# A nanobody against a putative quinol monooxygenase

The surface this nanobody is modelled to cover runs across a helical stretch of the target and onto the neighboring strands, mixing nonpolar side chains with a few charged ones. The target is a putative quinol monooxygenase from Rhizobium, and the sequence may represent one domain of it. All structures and binding effects here are computed rather than measured, so they may be mistaken.

Target sequence: MVRLKIHPGKLDEFKRIAADSIRVAREKDTGTIRYDIFLNDNETEAVVYEEFANPAARLEHLANLDGNVAGMLAIVDMQAVVSF

Starting nanobody: QVQLQESGGGLVAAGGSLRLSCAASGNTFSIDIMGWYRQAPGKERELVASILVGGSALYADSVKGRFTISRDNAKNTVYLAMASLKPEDTAVYYCAAGNLPRIVSPSSWDEAFEYWGQGTQVTVSS

Backbone model:
Amino acid sequence: MVRLKIHPGKLDEFKRIAADSIRVAREKDTGTIRYDIFLNDNETEAVVYEEFANPAARLEHLANLDGNVAGMLAIVDMQAVVSF
Amino acid sequence: QVQLQESGGGLVAAGGSLRLSCAASGNTFSIDIMGWYRQAPGKERELVASILVGGSALYADSVKGRFTISRDNAKNTVYLAMASLKPEDTAVYYCAAGNLPRIVSPSSWDEAFEYWGQGTQVTVSS
């Protein structure tokens, strides 16, 4: 689980990148078990639920998203979240 | 554990070019971002460029248009092609590698990188 804080004024861009990222994962990933993005009630933060079959599947996922990862990094603050 | 080994540094005249390399070994599945930092004497370490596993790159404003970062995922190696070198590019250049879930914010970018090389000296003479 990864927590994102959306930069002020970037909500519409965030939604576009998030929707495209989910589509790309569905179409291109081979080892992604779960990739879901949820906004909080006031749409200032999001939580990414992700689950991969193995470490190589996570690297594949990040490579498939590539430009979307770069675009997201420009408009959010990421926080490390321990996945169990 | 991951080990990073830089190479390609040296002395070059202003306007010249160098290509740095950094090979990663060990548990490389724990790496999804690599980058180059530099530190001149008496200055803070600064990000030069970073690159995602998919190839998208970020550059410091001071090197945009002159430096190119690239990576070869099959060899777990990152490169920094430096062109139009200036005396102010003189520094020890460090390879760094990390994992995106450990990045807290862009302003603490260097704290997100977990693994570091020993550094390679680049000296640009006028």

Residues are numbered sequentially along each chain, without an antibody numbering scheme. Substitutions are always in the nanobody, and target residues are marked as such. Each variant is made from, and compared with, the best design so far, called the reference.

## The binding loops: CDR1, CDR2 and CDR3

The starting nanobody cannot be placed reliably on the target, so its residues have no known partners. The first variant, I31R+N99I, puts a positive charge in CDR1 and replaces an amide in CDR3 with a hydrocarbon. It ranks about level with the reference and is not kept. Its placement is just as uncertain.

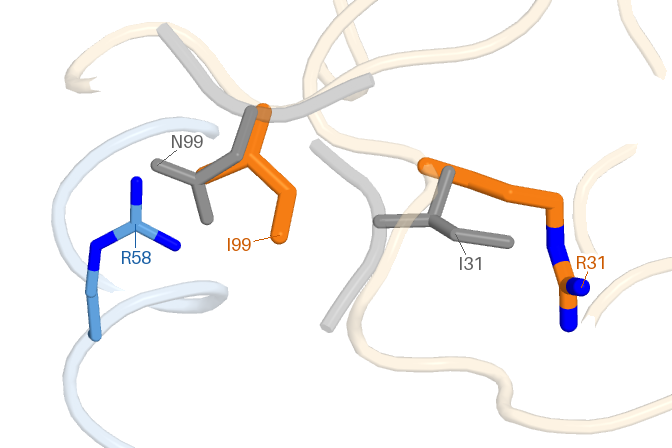
I31R+N99I near target R58, with old side chains in gray, new ones in orange and target residues in blue. Only one of the repeated predictions is pictured each time, with dashes for its possible hydrogen bonds; a bond that most other predictions lack is treated as absent in the text.

S56T adds a methyl group to a CDR2 serine while retaining the hydroxyl. The prediction is essentially unchanged, and serine stays. With the complex still undefined, this says little about what the position prefers.

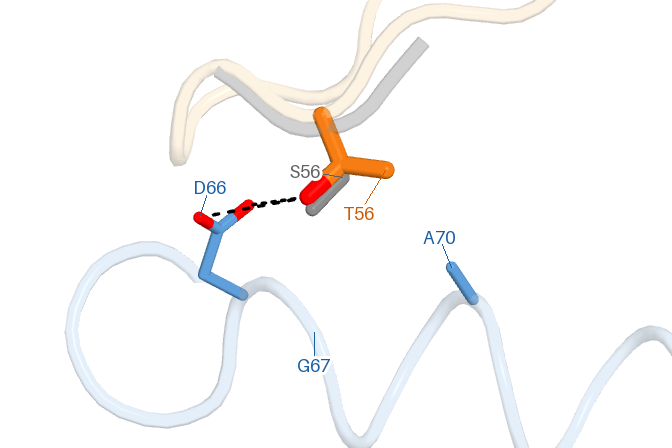
S56T with target D66, G67 and A70.

G54M+W109L gives a CDR2 glycine a side chain and shrinks a CDR3 tryptophan. The pair comes out behind in the prediction. No dependable binding mode emerges, and the two effects cannot be separated.

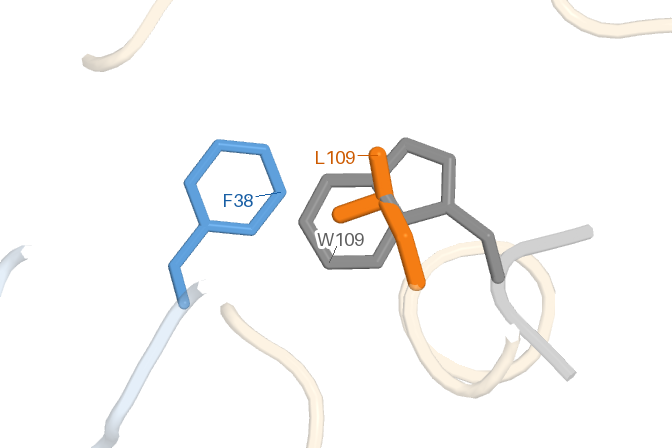
W109L and target F38, with the old binder laid onto the new pose.

In CDR3, L100A trims a leucine to a methyl group. The calculation disfavors it. Lost nonpolar surface could be responsible, although there are no trustworthy contacts to check.

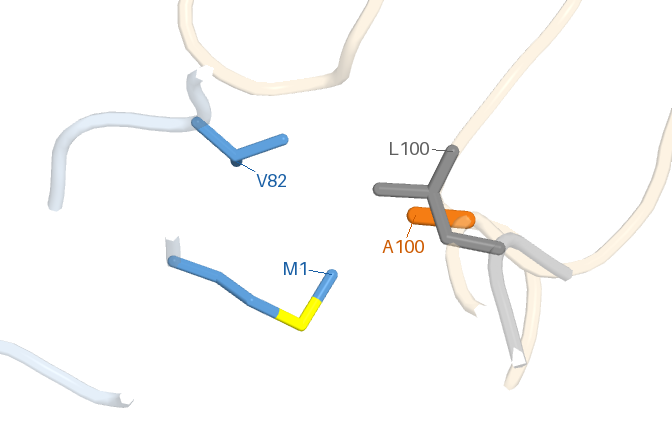
L100A and target M1 and V82, with the old binder laid onto the new pose.

S105F, further along that loop, swaps a small polar side chain for an aromatic ring. This variant ranks lower and remains unplaced. Extra hydrophobic surface generally pays only if it has somewhere to fit.

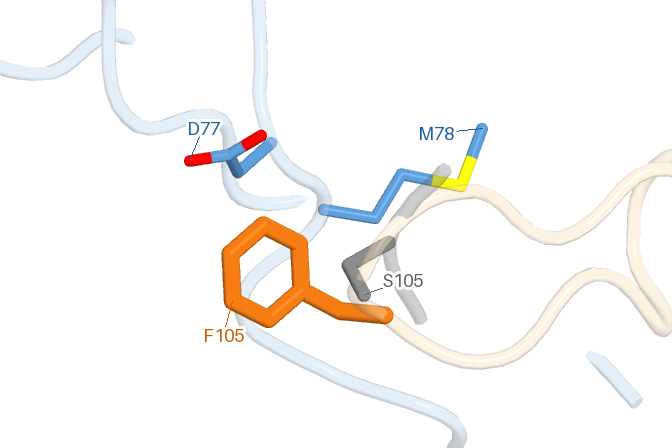
S105F with target D77 and M78.

L52D replaces a CDR2 leucine with a carboxylate. It is expected to reduce affinity. Charges are costly to bury, but the model is too uncertain to say whether that applies.

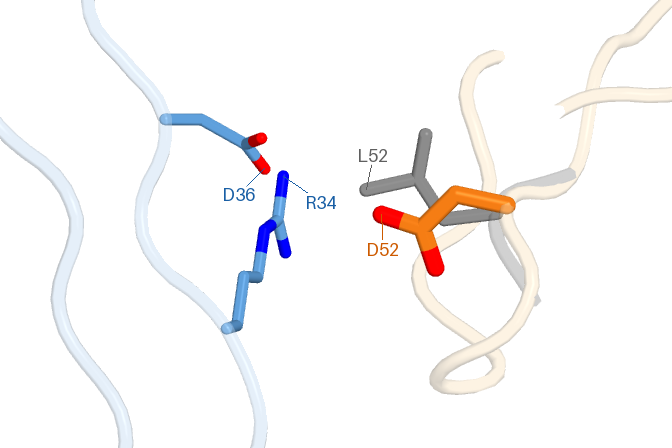
L52D and target R34 and D36, with the old binder laid onto the new pose.

D32W goes the other way, trading a CDR1 carboxylate for a large ring. It is expected to hurt, again with no reliable geometry to explain why. The starting sequence remains the reference.

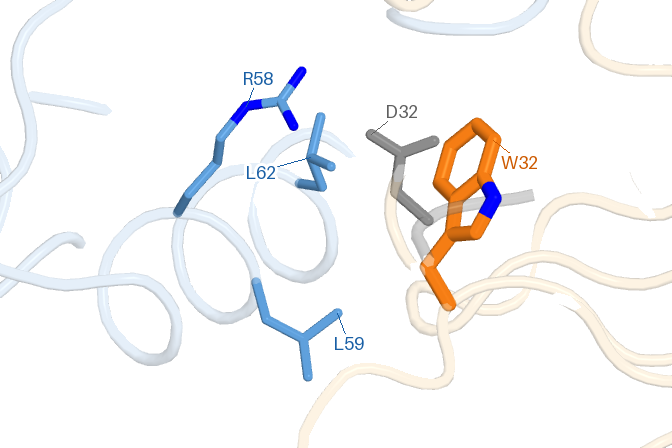
D32W with target R58, L59 and L62.

## CDR3 and CDR1 across the strands and helices

P101Y+V104T changes two CDR3 residues, neither with an established partner. The variant comes out far ahead in the prediction and becomes the reference. The nanobody now has a defined position. Y101 lies against target V2, E50, R58 and A80 and hydrogen-bonds to E50 and R58, while T104 only brushes target M78.

Tyrosine suits such a mixed site, offering a ring for packing and a hydroxyl that can both donate and accept hydrogen bonds. Removing proline may also let the loop change shape. The contacts point toward position 101, but the gain belongs to the pair.

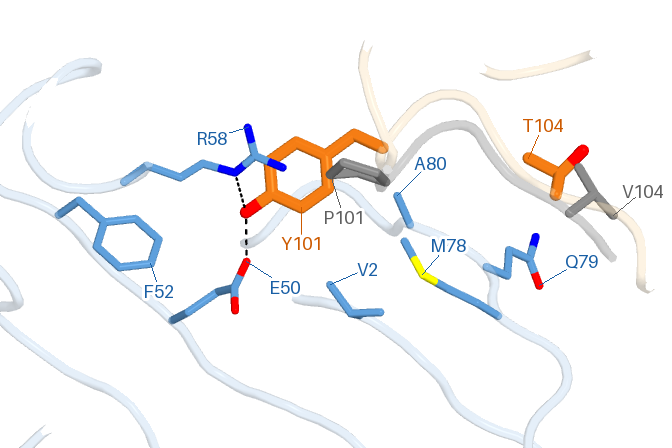
P101Y+V104T with target V2, E50, F52, R58, M78, Q79 and A80.

I31L+Y101P alters an isoleucine that grazes target L59 and restores proline in place of the tyrosine bonded to target E50 and R58. It ranks far lower. Neither new residue keeps a steady contact, and nanobody L100 loses its hold on target L73. This suggests that T104 is not enough without the tyrosine, though I31L may share in the loss.

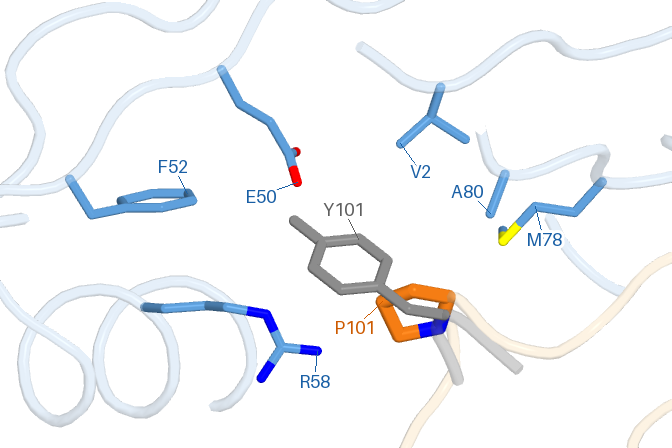
Y101P with target V2, E50, F52, R58, M78 and A80.

D32E+P106F lengthens an aspartate that forms a salt bridge with target R58 and rests against target L62. It also replaces a proline in marginal contact with target D77. The calculation disfavors the combination.

E32 keeps the salt bridge and lies along target R58, L59 and L62, while the backbone of F106 hydrogen-bonds to target D77. Nanobody I103 and W109 gain contact with target M78 and A70, respectively, but L100 loses target L73. CDR3 appears to shift, although the contacts do not clearly explain the result. New contacts need not make a better design.

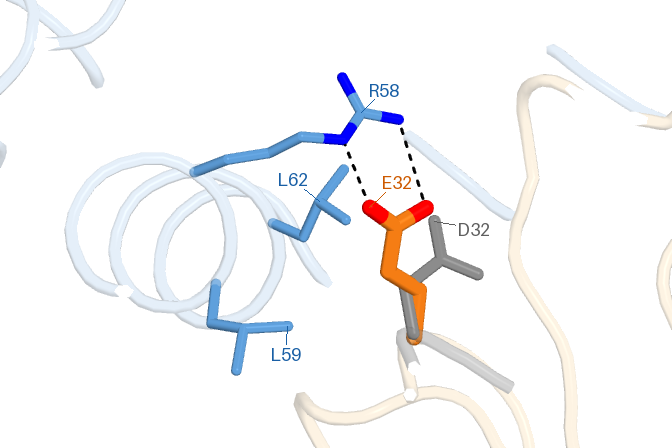
D32E with target R58, L59 and L62.

## CDR2 beside the helical face

S56T is now tested on a reference in which the serine hydrogen-bonds to target D66 through both backbone and side chain. This time it is expected to enhance affinity, and it is carried forward. Threonine makes the same bonds, so they do not account for the gain. Its branched side chain might steady the local conformation. A substitution that looks neutral in an unplaced binder can be worth testing again once the interface is defined.

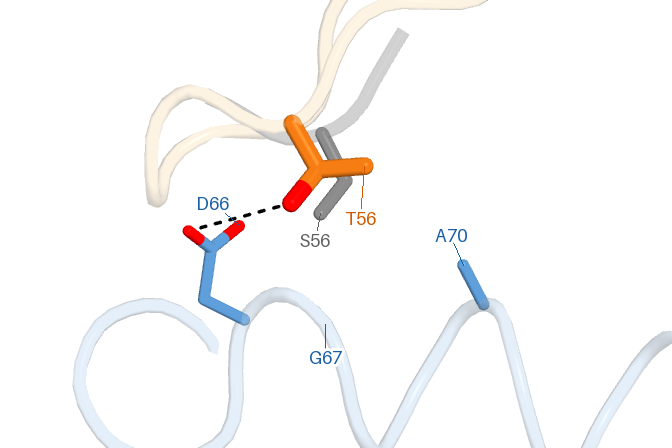
S56T beside target D66, G67 and A70.

## CDR3 between helix and strands

L100V shortens the leucine that leans on target L73. It ranks higher and joins the reference. Valine touches both V69 and L73 of the target, and nanobody W109 settles against target A70. Y101 gives up its packing against target E50 and its hydrogen bond to target R58, but keeps the bond to E50.

A compact, branched side chain may seat the loop better on this nonpolar patch. Smaller is not necessarily better, since alanine was disfavored here, albeit in the unplaced starting design.

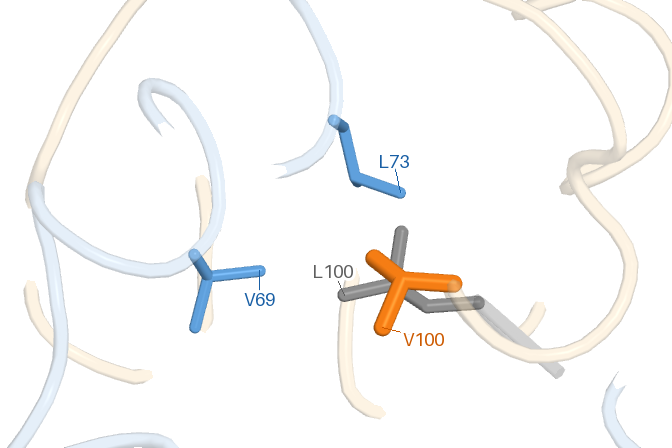
L100V with target V69 and L73.

Y101F removes only the hydroxyl from the tyrosine, which hydrogen-bonds to target E50 and lies against target R58 and A80. The change is expected to hurt. Phenylalanine instead contacts target E50 and M78, and nanobody N99 picks up a hydrogen bond to target R58. This single substitution isolates the value of the hydroxyl, which probably satisfies the glutamate and helps orient the ring.

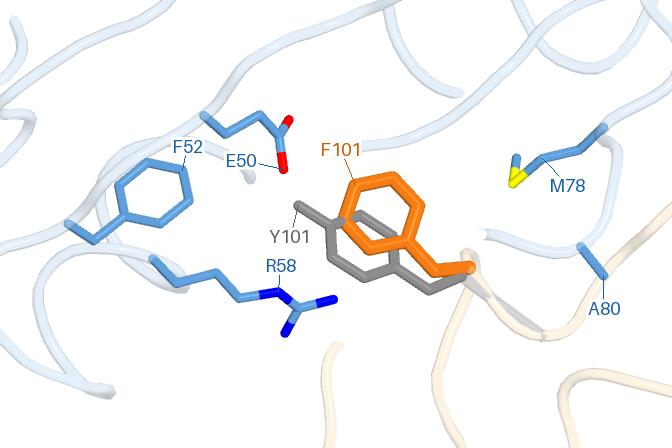
Y101F with target E50, F52, R58, M78 and A80.

T28V+V100W changes a CDR1 threonine that just reaches target L59, along with the valine seated on target V69 and L73. The variant falls far behind in the prediction, and its position on the target becomes uncertain. Tryptophan may be too large for a site that prefers valine to leucine, but a contribution from T28V cannot be excluded.

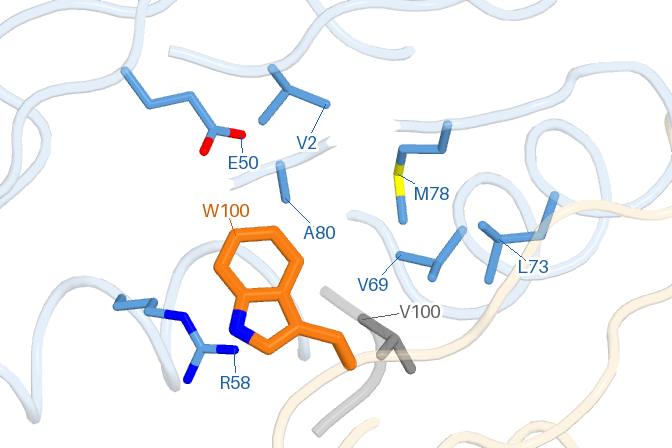
V100W laid onto the earlier design's pose, with target V2, E50, R58, V69, L73, M78 and A80.

## CDR2 on the nonpolar helix surface

V53I extends a valine that rests on target L62 and A63. The calculation has no clear preference, so valine stays. Isoleucine keeps those contacts and also reaches target L59. The site seems to have room for the extra carbon without rewarding it.

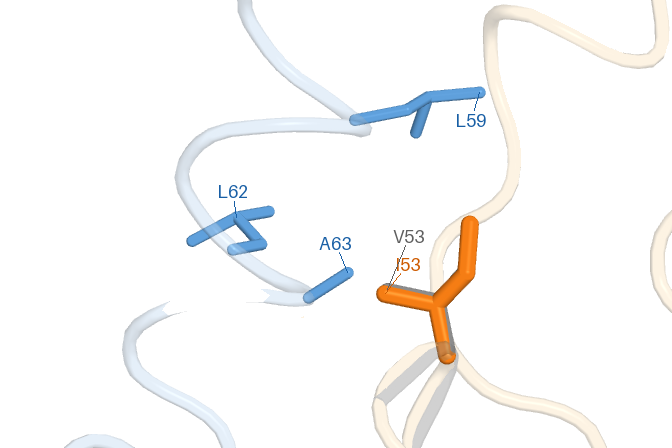
V53I with target L59, L62 and A63.

Next door, L52P replaces the leucine that sits against target V69. It is expected to reduce affinity sharply. The model no longer settles on a binding mode. Proline lacks leucine's reach and constrains the backbone, which could disturb the rest of CDR2.

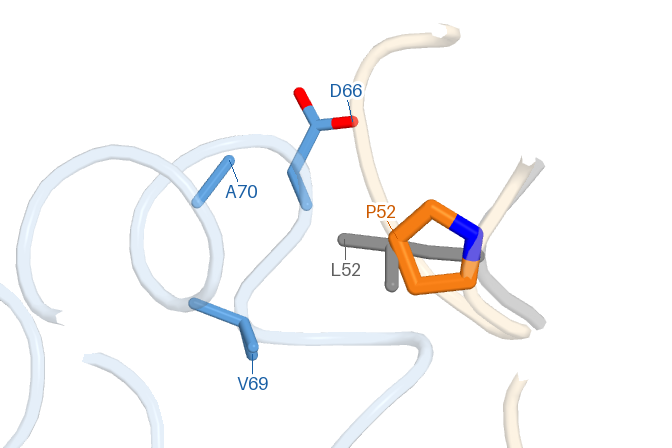
L52P with target D66, V69 and A70.

L52F offers target V69 an aromatic ring in place of the same leucine. This variant ranks lower. Phenylalanine spreads over target V69, A70 and L73, while nanobody W109 loses target A70. The ring may be competing with CDR3 for the same surface.

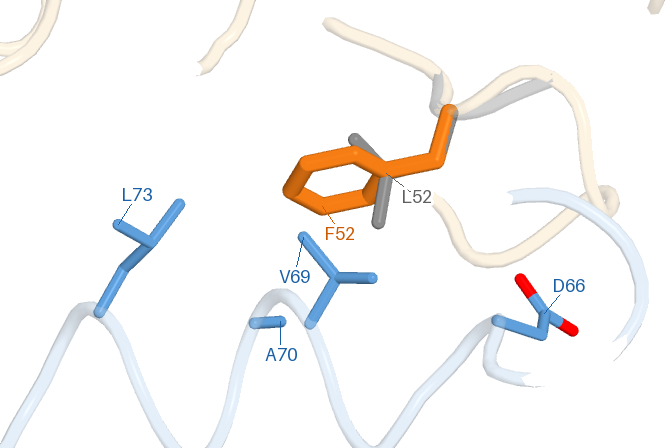
L52F with target D66, V69, A70 and L73.

L52N sets a polar amide, of roughly leucine's shape, at the contact with target V69. The calculation strongly disfavors it, and the complex is again poorly defined. An amide would probably shed water here without finding hydrogen-bond partners. Together with the aspartate, proline and phenylalanine variants, this suggests a need for a medium-sized aliphatic side chain that leaves the backbone free.

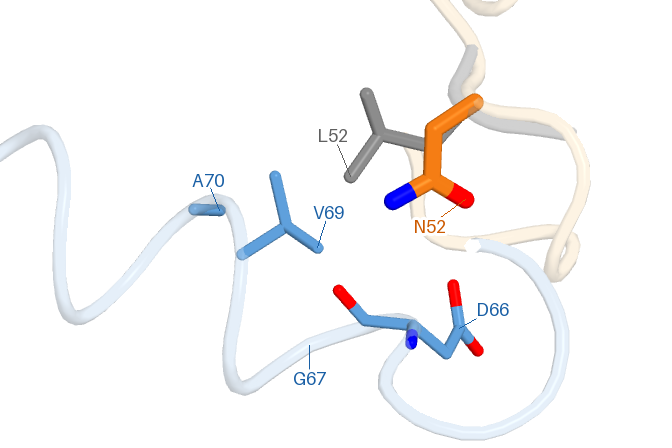
L52N laid onto the earlier design's pose, with target D66, G67, V69 and A70.

## The interface as a whole

The best design carries S56T+L100V+P101Y+V104T. It ranks far above the start, and its interface is predicted with confidence.

Final nanobody: QVQLQESGGGLVAAGGSLRLSCAASGNTFSIDIMGWYRQAPGKERELVASILVGGTALYADSVKGRFTISRDNAKNTVYLAMASLKPEDTAVYYCAAGNVYRITSPSSWDEAFEYWGQGTQVTVSS

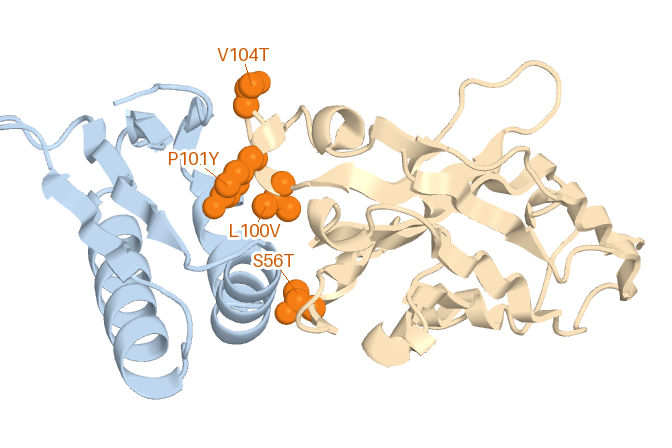
The final complex, with the target in pale blue, the binder in pale orange and side chains that differ from the start as orange spheres.

The predictions favor a binder that covers the target's nonpolar helix surface and meets the nearby charges with polar partners. In CDR3, position 101 is best served by tyrosine, with its ring against target R58 and A80 and its hydroxyl on target E50. Position 100 favors valine against target V69 and L73. Nanobody I103 and W109 add cover over target L73, P106 meets target H7 and A74, and T104 forms a backbone-to-backbone hydrogen bond with target M78, although these contributions are not tested singly.

In CDR2, the predictions favor leucine at 52 against target V69, and accept valine or isoleucine at 53 against target L62 and A63. Threonine is preferred at 56, where it hydrogen-bonds to target D66 and the backbone of target G67, while the backbone of nanobody G55 also engages target D66. In CDR1, D32 pairs with target R58, and the untested F29 covers target P55, A56 and L59.

The calculation argues against losing the hydroxyl at 101 and against polar residues, proline or phenylalanine at 52. Less firmly, it warns against alanine or tryptophan at 100 and tryptophan at 32. On this target, the predictions favor side chains that fit together on the helices over larger ones that merely touch more of the surface.